Shaping a minibinder for V-type ATP synthase subunit F

A binder for this site on V-type ATP synthase subunit F, from Bacillota, faces a mixed surface. The target's strands and helices present mostly hydrocarbon side chains, while the adjoining loops add charges and backbone polar groups. The chemical problem is to cover the first kind of surface without depriving the second of the hydrogen bonds that water supplies.

Target sequence: MKMFLISDNNDTKTGLRLAGIEGVVAHKREEVMSALTNALNDRDIGIILLTEKLMDLVYEEVMNIKLRRDYPLIVEIPDRHGTMRDTDKITKYIREAIGLKI

Starting binder sequence: SIAYYLLVLLITLKDAEEKYGPDSPMYREVAAFIERTKHRLREARRAARENGDGSVDAEDLDLDLD

This is the structural model for those sequences.
Amino acid sequence: MKMFLISDNNDTKTGLRLAGIEGVVAHKREEVMSALTNALNDRDIGIILLTEKLMDLVYEEVMNIKLRRDYPLIVEIPDRHGTMRDTDKITKYIREAIGLKI
Amino acid sequence: SIAYYLLVLLITLKDAEEKYGPDSPMYREVAAFIERTKHRLREARRAARENGDGSVDAEDLDLDLD
Repeated sequence: MKMFLISDNNDTKTGLRLAGIEGVVAHKREEVMSALTNALNDRDIGIILLTEKLMDLVYEEVMNIKLRRDYPLIVEIPDRHGTMRDTDKITKYIREAIGLKI
Repeated sequence: SIAYYLLVLLITLKDAEEKYGPDSPMYREVAAFIERTKHRLREARRAARENGDGSVDAEDLDLDLD
């Protein structure tokens, strides 16, 4: 099982590629839907990551996919350059996601 | 950065738990990725301090994930 990124910017793609996550950059709705369809056809991809901007762009289509499919998991992730440039903000987000440890 | 990757994995873990449950294969796979990422982050921080690389210091995550 592997993860696949669909990102609105190259910096997020580059950052996650260094961590071993492959991905593509897409800007327009048609590009996002094409990338999403290709990823859905790959059985090795168990997790599809969409940056916040792209999730907003194709929100209804993603919701329809989630209703029709139990697999793969589709996850909205924060944009590395937008709201998540601040190191303190990243730390707060991680604490909220973990919950009880901090 | 490794810190951003850890954040992505923690978000993914929460979503996997909500959709499949904490006993699911998906949750366990993501949890395993998180543990490997924590190890890489610790090693990257140690290496940066030894080399004096300021770029790693800018992503200082002070979370204990053990």

The binder has 66 residues and three helices. Its first helix supplies most of the interface, meeting target residues that include Leu16, Ile47, Leu73 and Ile94. The second lies against the target's Met1 and Ile47, and the third, with the loop after it, reaches the target's Thr91 and Arg95. All structures and binding effects here are model predictions, and experiments might show something different. Each trial edits the best design so far, called the incumbent, and is compared with it.

1. Against the target, arginine in place of Leu10 makes for an essentially unchanged binder in the prediction. On the first helix, leucine rests against the target's Ile94 and Ala97, whereas arginine keeps only Ala97. Its hydrocarbon stem may substitute for part of the leucine. The starting design remains the incumbent.

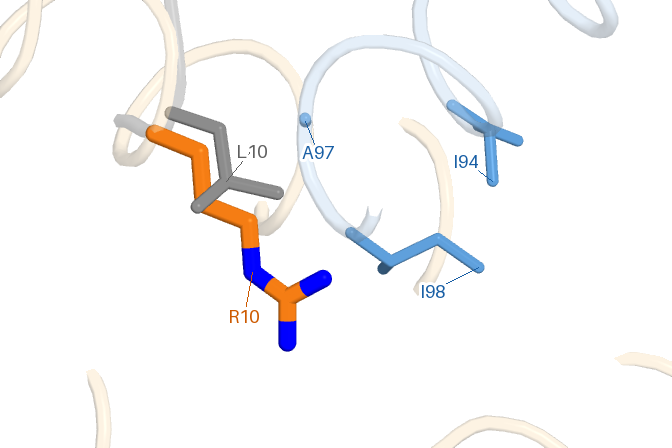
Arginine in place of binder Leu10, with the old side chain gray, the new one orange, and target Ile94, Ala97 and Ile98 blue. Each close-up shows one of several predicted models, with close polar atoms joined by dashes; only those that persist from model to model count as bonds in the text.

2. Relative to the incumbent, arginine in place of Tyr5 strengthens the predicted association. The tyrosine, early in the first helix, lies against the target's Leu16, Ala19 and Ile21. Arginine instead meets target Leu18 and Ala19 and donates a hydrogen bond to the backbone of Gly15. A flexible polar side chain may suit this stretch of target helix better than a rigid ring. Arg5 is carried forward.

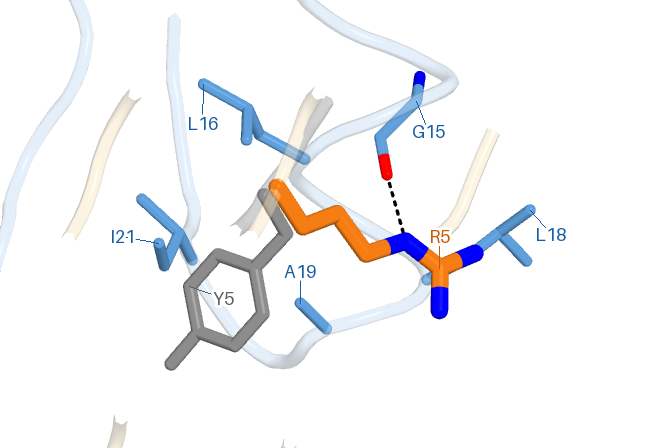
Arginine in place of binder Tyr5, beside target Gly15, Leu16, Leu18, Ala19 and Ile21.

3. With methionine in place of Phe33, the complex is predicted to hold about as before. This second-helix position keeps the target's Met3 but gives up Ala19 and Ile21, and binder Arg5 loses its hydrogen bond to target Gly15. The contacts do not explain why these losses cost so little, which cautions against crediting that bond alone for the previous gain. Phe33 stays.

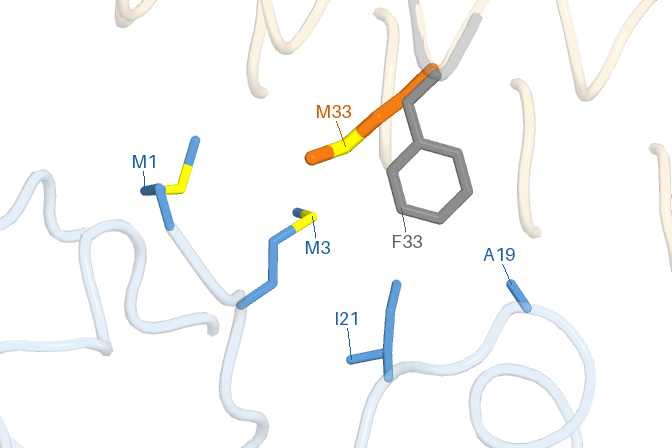
Methionine in place of binder Phe33, near target Met1, Met3, Ala19 and Ile21.

4. Phenylalanine in place of Leu10 and asparagine in place of Tyr20 make for a far worse predicted binder. Position 10 shifts from the target's Ala97 to Ile98. Late in the first helix, tyrosine lies against target Asp70 and Leu73 and bonds to the Asp70 backbone, while the shorter asparagine finds no lasting partner. Binder Lys19 also loses its bond to that backbone. Loosening this end of the helix is a plausible cause, though the edits are not separated. Both are discarded.

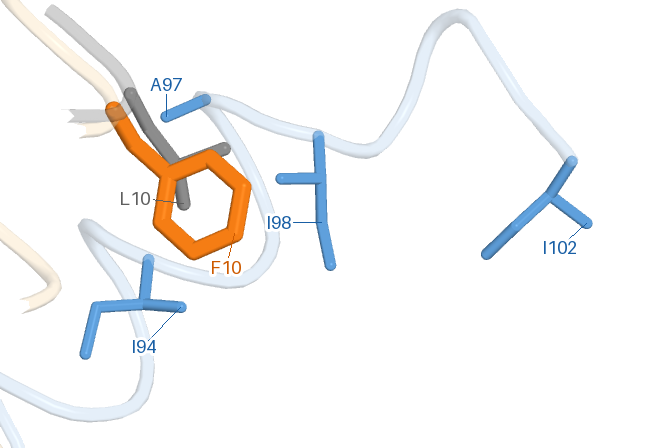
Phenylalanine in place of binder Leu10, with target Ile94, Ala97, Ile98 and Ile102.

5. Relative to the incumbent, methionine in place of Glu29 and alanine in place of Asp62 strengthen the modelled association. On the second helix, glutamate meets only the target's Met1, but methionine also reaches Lys2 and Ile47, probably because an uncharged chain settles more readily against these strands. On the third helix, position 62 bonds to target Arg95 through its backbone with either side chain. Contacts also shift along the first helix, so the credit belongs to the pair, and both edits are kept.

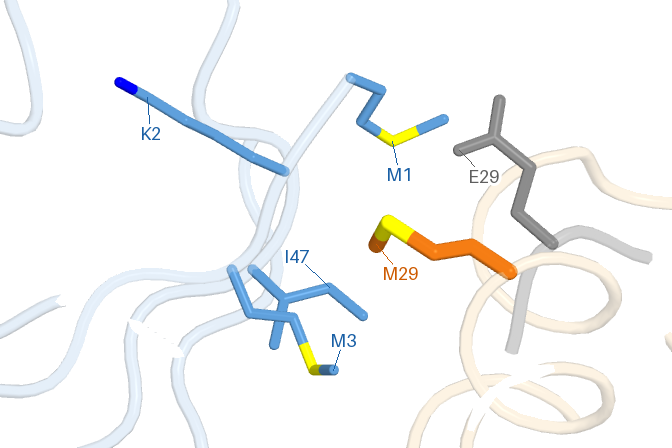
Methionine in place of binder Glu29, beside target Met1, Lys2, Met3 and Ile47.

6. Owing to glutamine in place of Arg5 and alanine in place of Val30, the complex is predicted to strengthen. Glutamine's amide preserves the bond to target Gly15, and the side chain keeps Leu16 while exchanging Leu18 for Ala19. Position 30, on the second helix, only grazes the target in either form. Elsewhere, binder Tyr4 and Leu9 regain target Leu16 and Met3 respectively, and binder Arg40 bonds to the backbone of target Leu18. Either smaller side chain might let the helices seat better. Both join the incumbent.

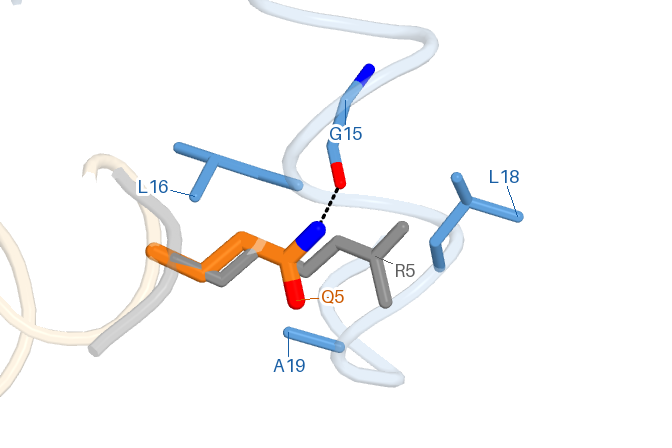
Glutamine in place of binder Arg5, with target Gly15, Leu16, Leu18 and Ala19.

7. Glutamate in place of Met29 and valine in place of Thr37 make for a worse binder in the prediction. Methionine spans the target's Met1, Lys2, Met3 and Ile47, of which glutamate retains only Met1. Position 37, farther along the second helix, just brushes target Ala19 either way. Binder Pro25 loses target Met1, and binder Arg40 loses its hydrogen bond. Together with trial 5, this suggests a preference for nonpolar packing at position 29, although neither trial isolates it. The incumbent stands.

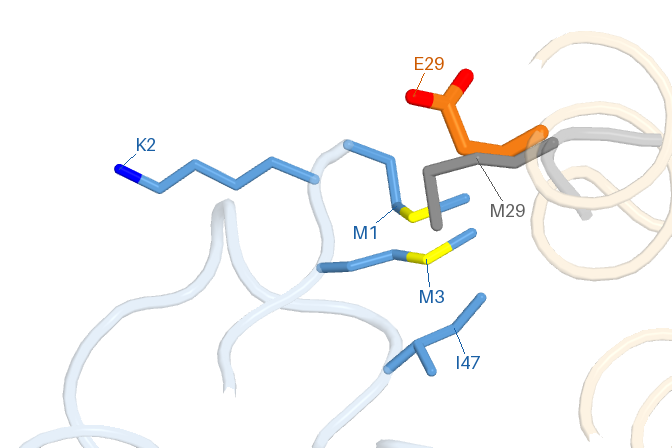
Glutamate in place of binder Met29, beside target Met1, Lys2, Met3 and Ile47.

8. Relative to the incumbent, asparagine in place of Asp15 does not appreciably alter the predicted association. Both side chains extend from the first helix onto the target's strand residues Leu73 and Val75. They are similar in shape, so the charge appears to matter little here. Asp15 is retained.

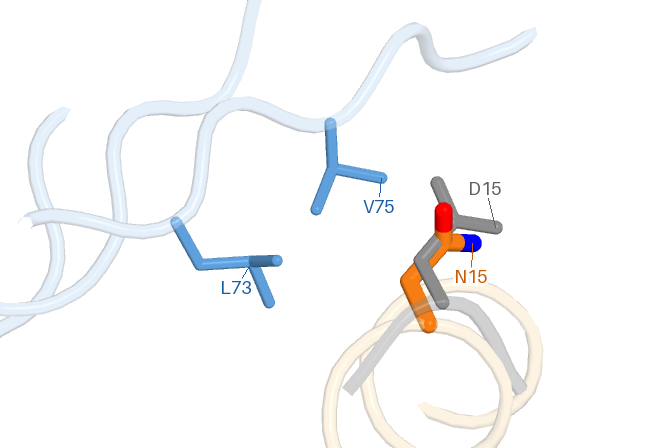
Asparagine in place of binder Asp15, next to target Leu73 and Val75.

9. With asparagine in place of Arg40, the modelled complex stays about as strong as before. Arginine reaches from the second helix to bond with the backbone of target Leu18, while asparagine makes no persistent contact. The bond seems dispensable, perhaps because water serves that backbone equally well. The edit is not kept.

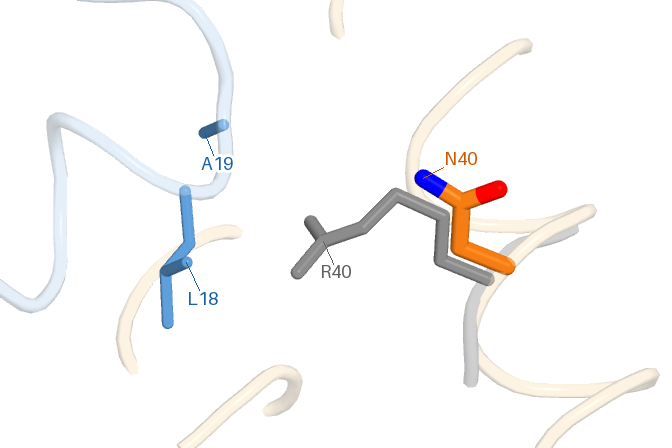
Asparagine in place of binder Arg40, near target Leu18 and Ala19.

10. Arginine in place of Lys19 and aspartate in place of Ala62 make for a binder of much the same predicted strength. Like lysine, arginine lies against target Leu73, and it adds hydrogen bonds to the backbones of target Lys66 and Arg69. Alanine only skims target Thr91 and Arg95, whereas aspartate's backbone bonds to Arg95. Binder Glu17 also gains a salt bridge to target Lys101. These polar contacts may merely repay the cost of displacing water. Neither edit is adopted.

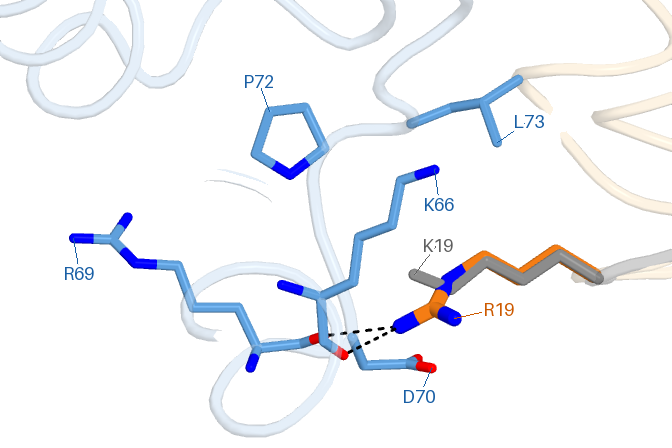
Arginine in place of binder Lys19, with target Lys66, Arg69, Asp70 and Leu73.

11. Relative to the incumbent, phenylalanine in place of Glu17 and arginine in place of Phe33 weaken the computed association. On the first helix, glutamate grazes target Ile102, and its replacement finds no stable contact. At position 33, arginine keeps target Met3 but trades the ring's packing against Gly20 and Ile21 for backbone bonds to Ala19 and Gly20. Binder Tyr20 also loses a bond to the backbone of target Leu73. A charge beside a nonpolar patch could be costly, as could a ring without a partner. Both edits are dropped.

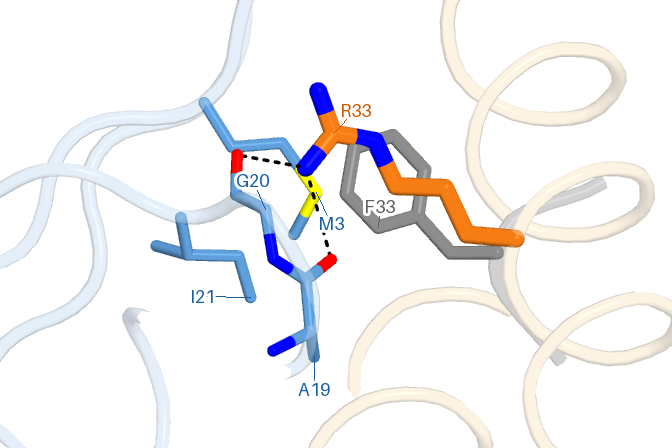
Arginine in place of binder Phe33, beside target Met3, Ala19, Gly20 and Ile21.

12. Owing to histidine in place of Leu7 and proline in place of Leu13, the complex is predicted to weaken. Histidine keeps leucine's contacts with target Tyr93 and Ile94 but exchanges Pro78 for Met84 and Ile90. Position 13 hardly engages the target in either form. Proline, however, lacks the backbone hydrogen that a helix needs, and distortion of the first helix could explain why binder Asp15 and Lys19 lose target Val75 and Leu73. Histidine's polarity may also contribute. The incumbent is unchanged.

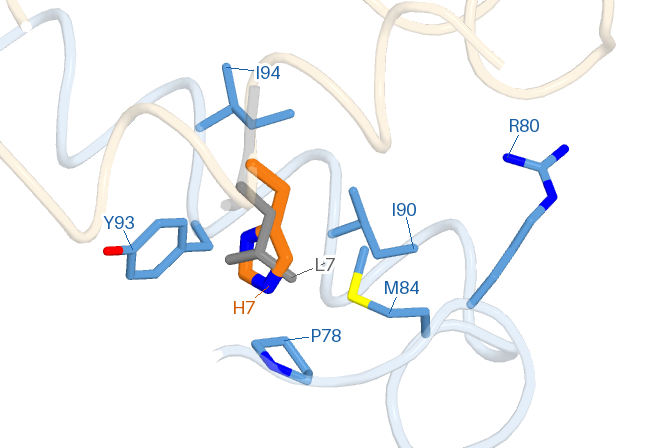
Histidine in place of binder Leu7, among target Pro78, Met84, Ile90, Tyr93 and Ile94.

13. Leucine in place of Met26 and arginine in place of Ala62 make for a roughly equivalent predicted binder. On the second helix, leucine preserves methionine's contacts with target Met1, Ile47 and Tyr71 and adds Gly46, as befits an exchange of similar nonpolar residues. Arginine forms a new hydrogen bond to target Thr87. Lost contacts at binder Tyr20, Pro25 and Met29 may offset these gains. Neither edit is carried forward.

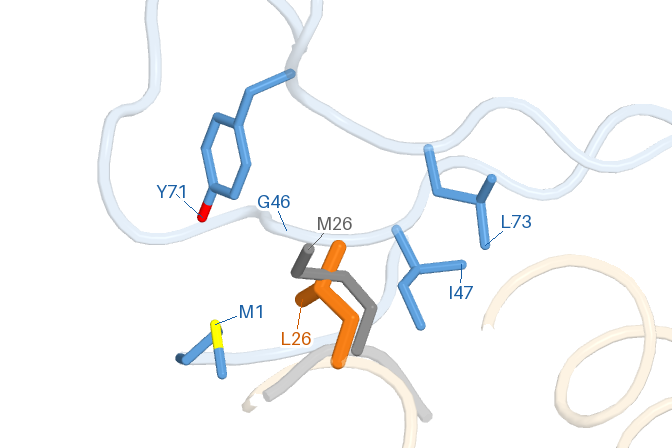
Leucine in place of binder Met26, with target Met1, Gly46, Ile47 and Tyr71.

14. Relative to the incumbent, phenylalanine in place of both Ala3 and Pro25 greatly weakens the predicted association. Near the start of the first helix, alanine scarcely reaches target Ile90 and Ile94, while the ring presses against Thr91 and Ile94. Position 25, on the second helix, meets target Met1 either way. Yet binder Gln5 loses target Leu16, binder Met26 loses target Met1, and binder Tyr20 loses its bond to target Leu73. Added bulk at one or both positions may shift the whole binder. Both edits are rejected.

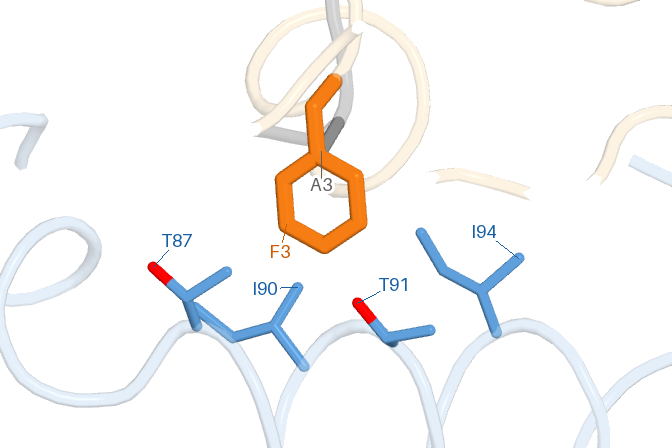
Phenylalanine in place of binder Ala3, near target Thr87, Ile90, Thr91 and Ile94.

15. With arginine in place of Lys19 as the only edit, the complex is expected to hold much as before. Arginine again keeps target Leu73 and adds bonds to the backbones of target Lys66 and Arg69, without evident benefit. Comparison with trial 10 implies that alanine and aspartate are about equivalent at position 62, which indirectly favors Met29 as the source of the gain in trial 5. Lys19 stays.

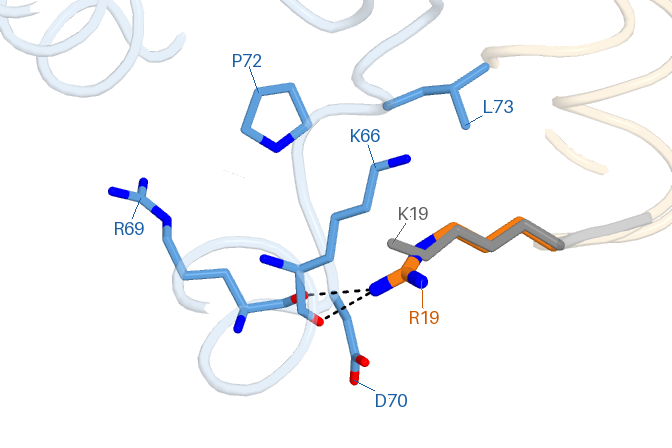
Arginine in place of binder Lys19, beside target Lys66, Arg69, Pro72 and Leu73.

16. Against the target, glutamate in place of Asp15 makes for a practically unchanged binder in the model. The longer acid rests on the same target residues, Leu73 and Val75. Taken with trial 8, this suggests that the position tolerates modest changes in length as well as charge. The incumbent keeps Asp15.

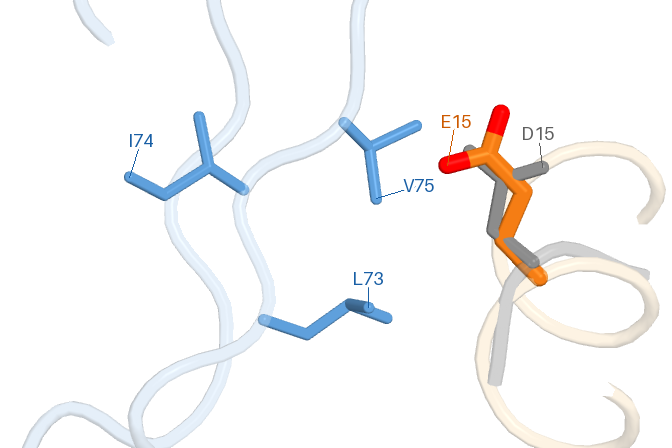
Glutamate in place of binder Asp15, next to target Leu73, Ile74 and Val75.

17. Relative to the incumbent, tyrosine in place of Gln5 and arginine in place of Leu65 sharply weaken the predicted association. Tyrosine keeps target Leu16 and Ala19 but lacks the bond to Gly15. Binder Tyr4 and Val8 also lose target Leu16, and binder Arg40 loses its hydrogen bond. In the terminal loop, leucine lightly touches target Ile94 and Ile98, while arginine has no steady partner. A poor fit for the ring would agree with trial 2, but the loop edit may share the blame. Neither is kept.

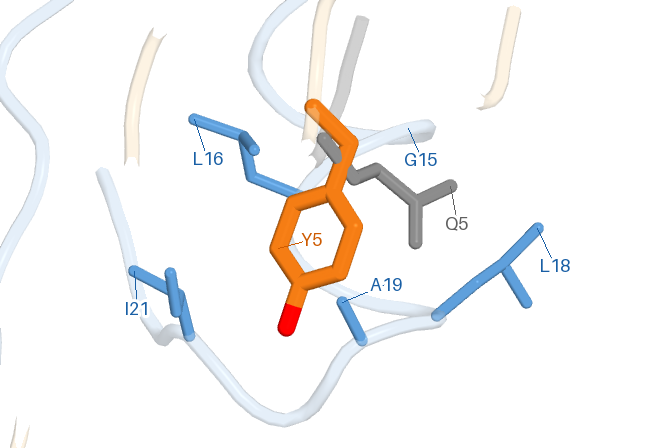
Tyrosine in place of binder Gln5, with target Gly15, Leu16, Leu18, Ala19 and Ile21.

The best design of the series is the incumbent from trial 6, which is predicted to bind far better than the start. It carries glutamine in place of Tyr5, methionine in place of Glu29, alanine in place of Val30 and alanine in place of Asp62.

Final binder sequence: SIAYQLLVLLITLKDAEEKYGPDSPMYRMAAAFIERTKHRLREARRAARENGDGSVDAEDLALDLD

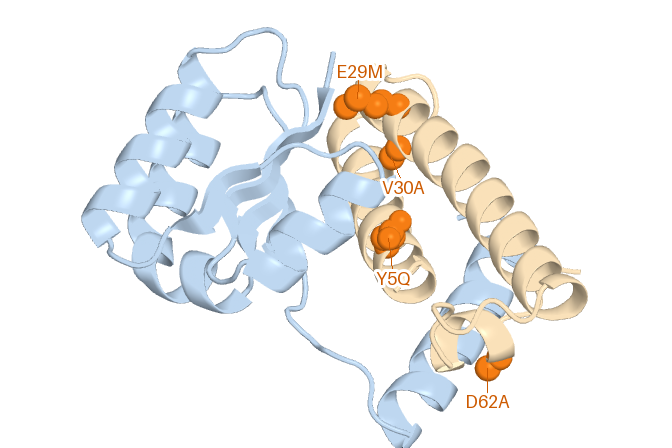
The final complex, with the target pale blue, the binder pale orange, and side chains that differ from the start as orange spheres.

For this target, the predictions favor a largely nonpolar binding face with hydrogen bonds to the target's backbone at either end. The binder's first helix carries most of the interface, with Leu6 through Thr12 covering hydrophobic target residues. At one end, binder Tyr4 bonds to target Pro78, and position 5 does better with a flexible donor, glutamine or arginine, than with tyrosine. At the other, binder Tyr20 provides both packing and hydrogen bonding at target Asp70 and Leu73. On the second helix, the favored side chains are nonpolar: methionine or leucine at 26, methionine at 29, and phenylalanine or methionine at 33.

Binder positions 15, 19, 40 and 62 tolerate the alternatives tried, as position 10 tolerates arginine, and extra hydrogen bonds at 19 or 62 bring no predicted gain. The changes to avoid are inferred mostly from paired edits and are therefore less certain. The predictions favor keeping proline out of the first helix, charge away from positions 29 and 33, and large rings away from positions 3, 5 and 25, while preserving the reach of Tyr20.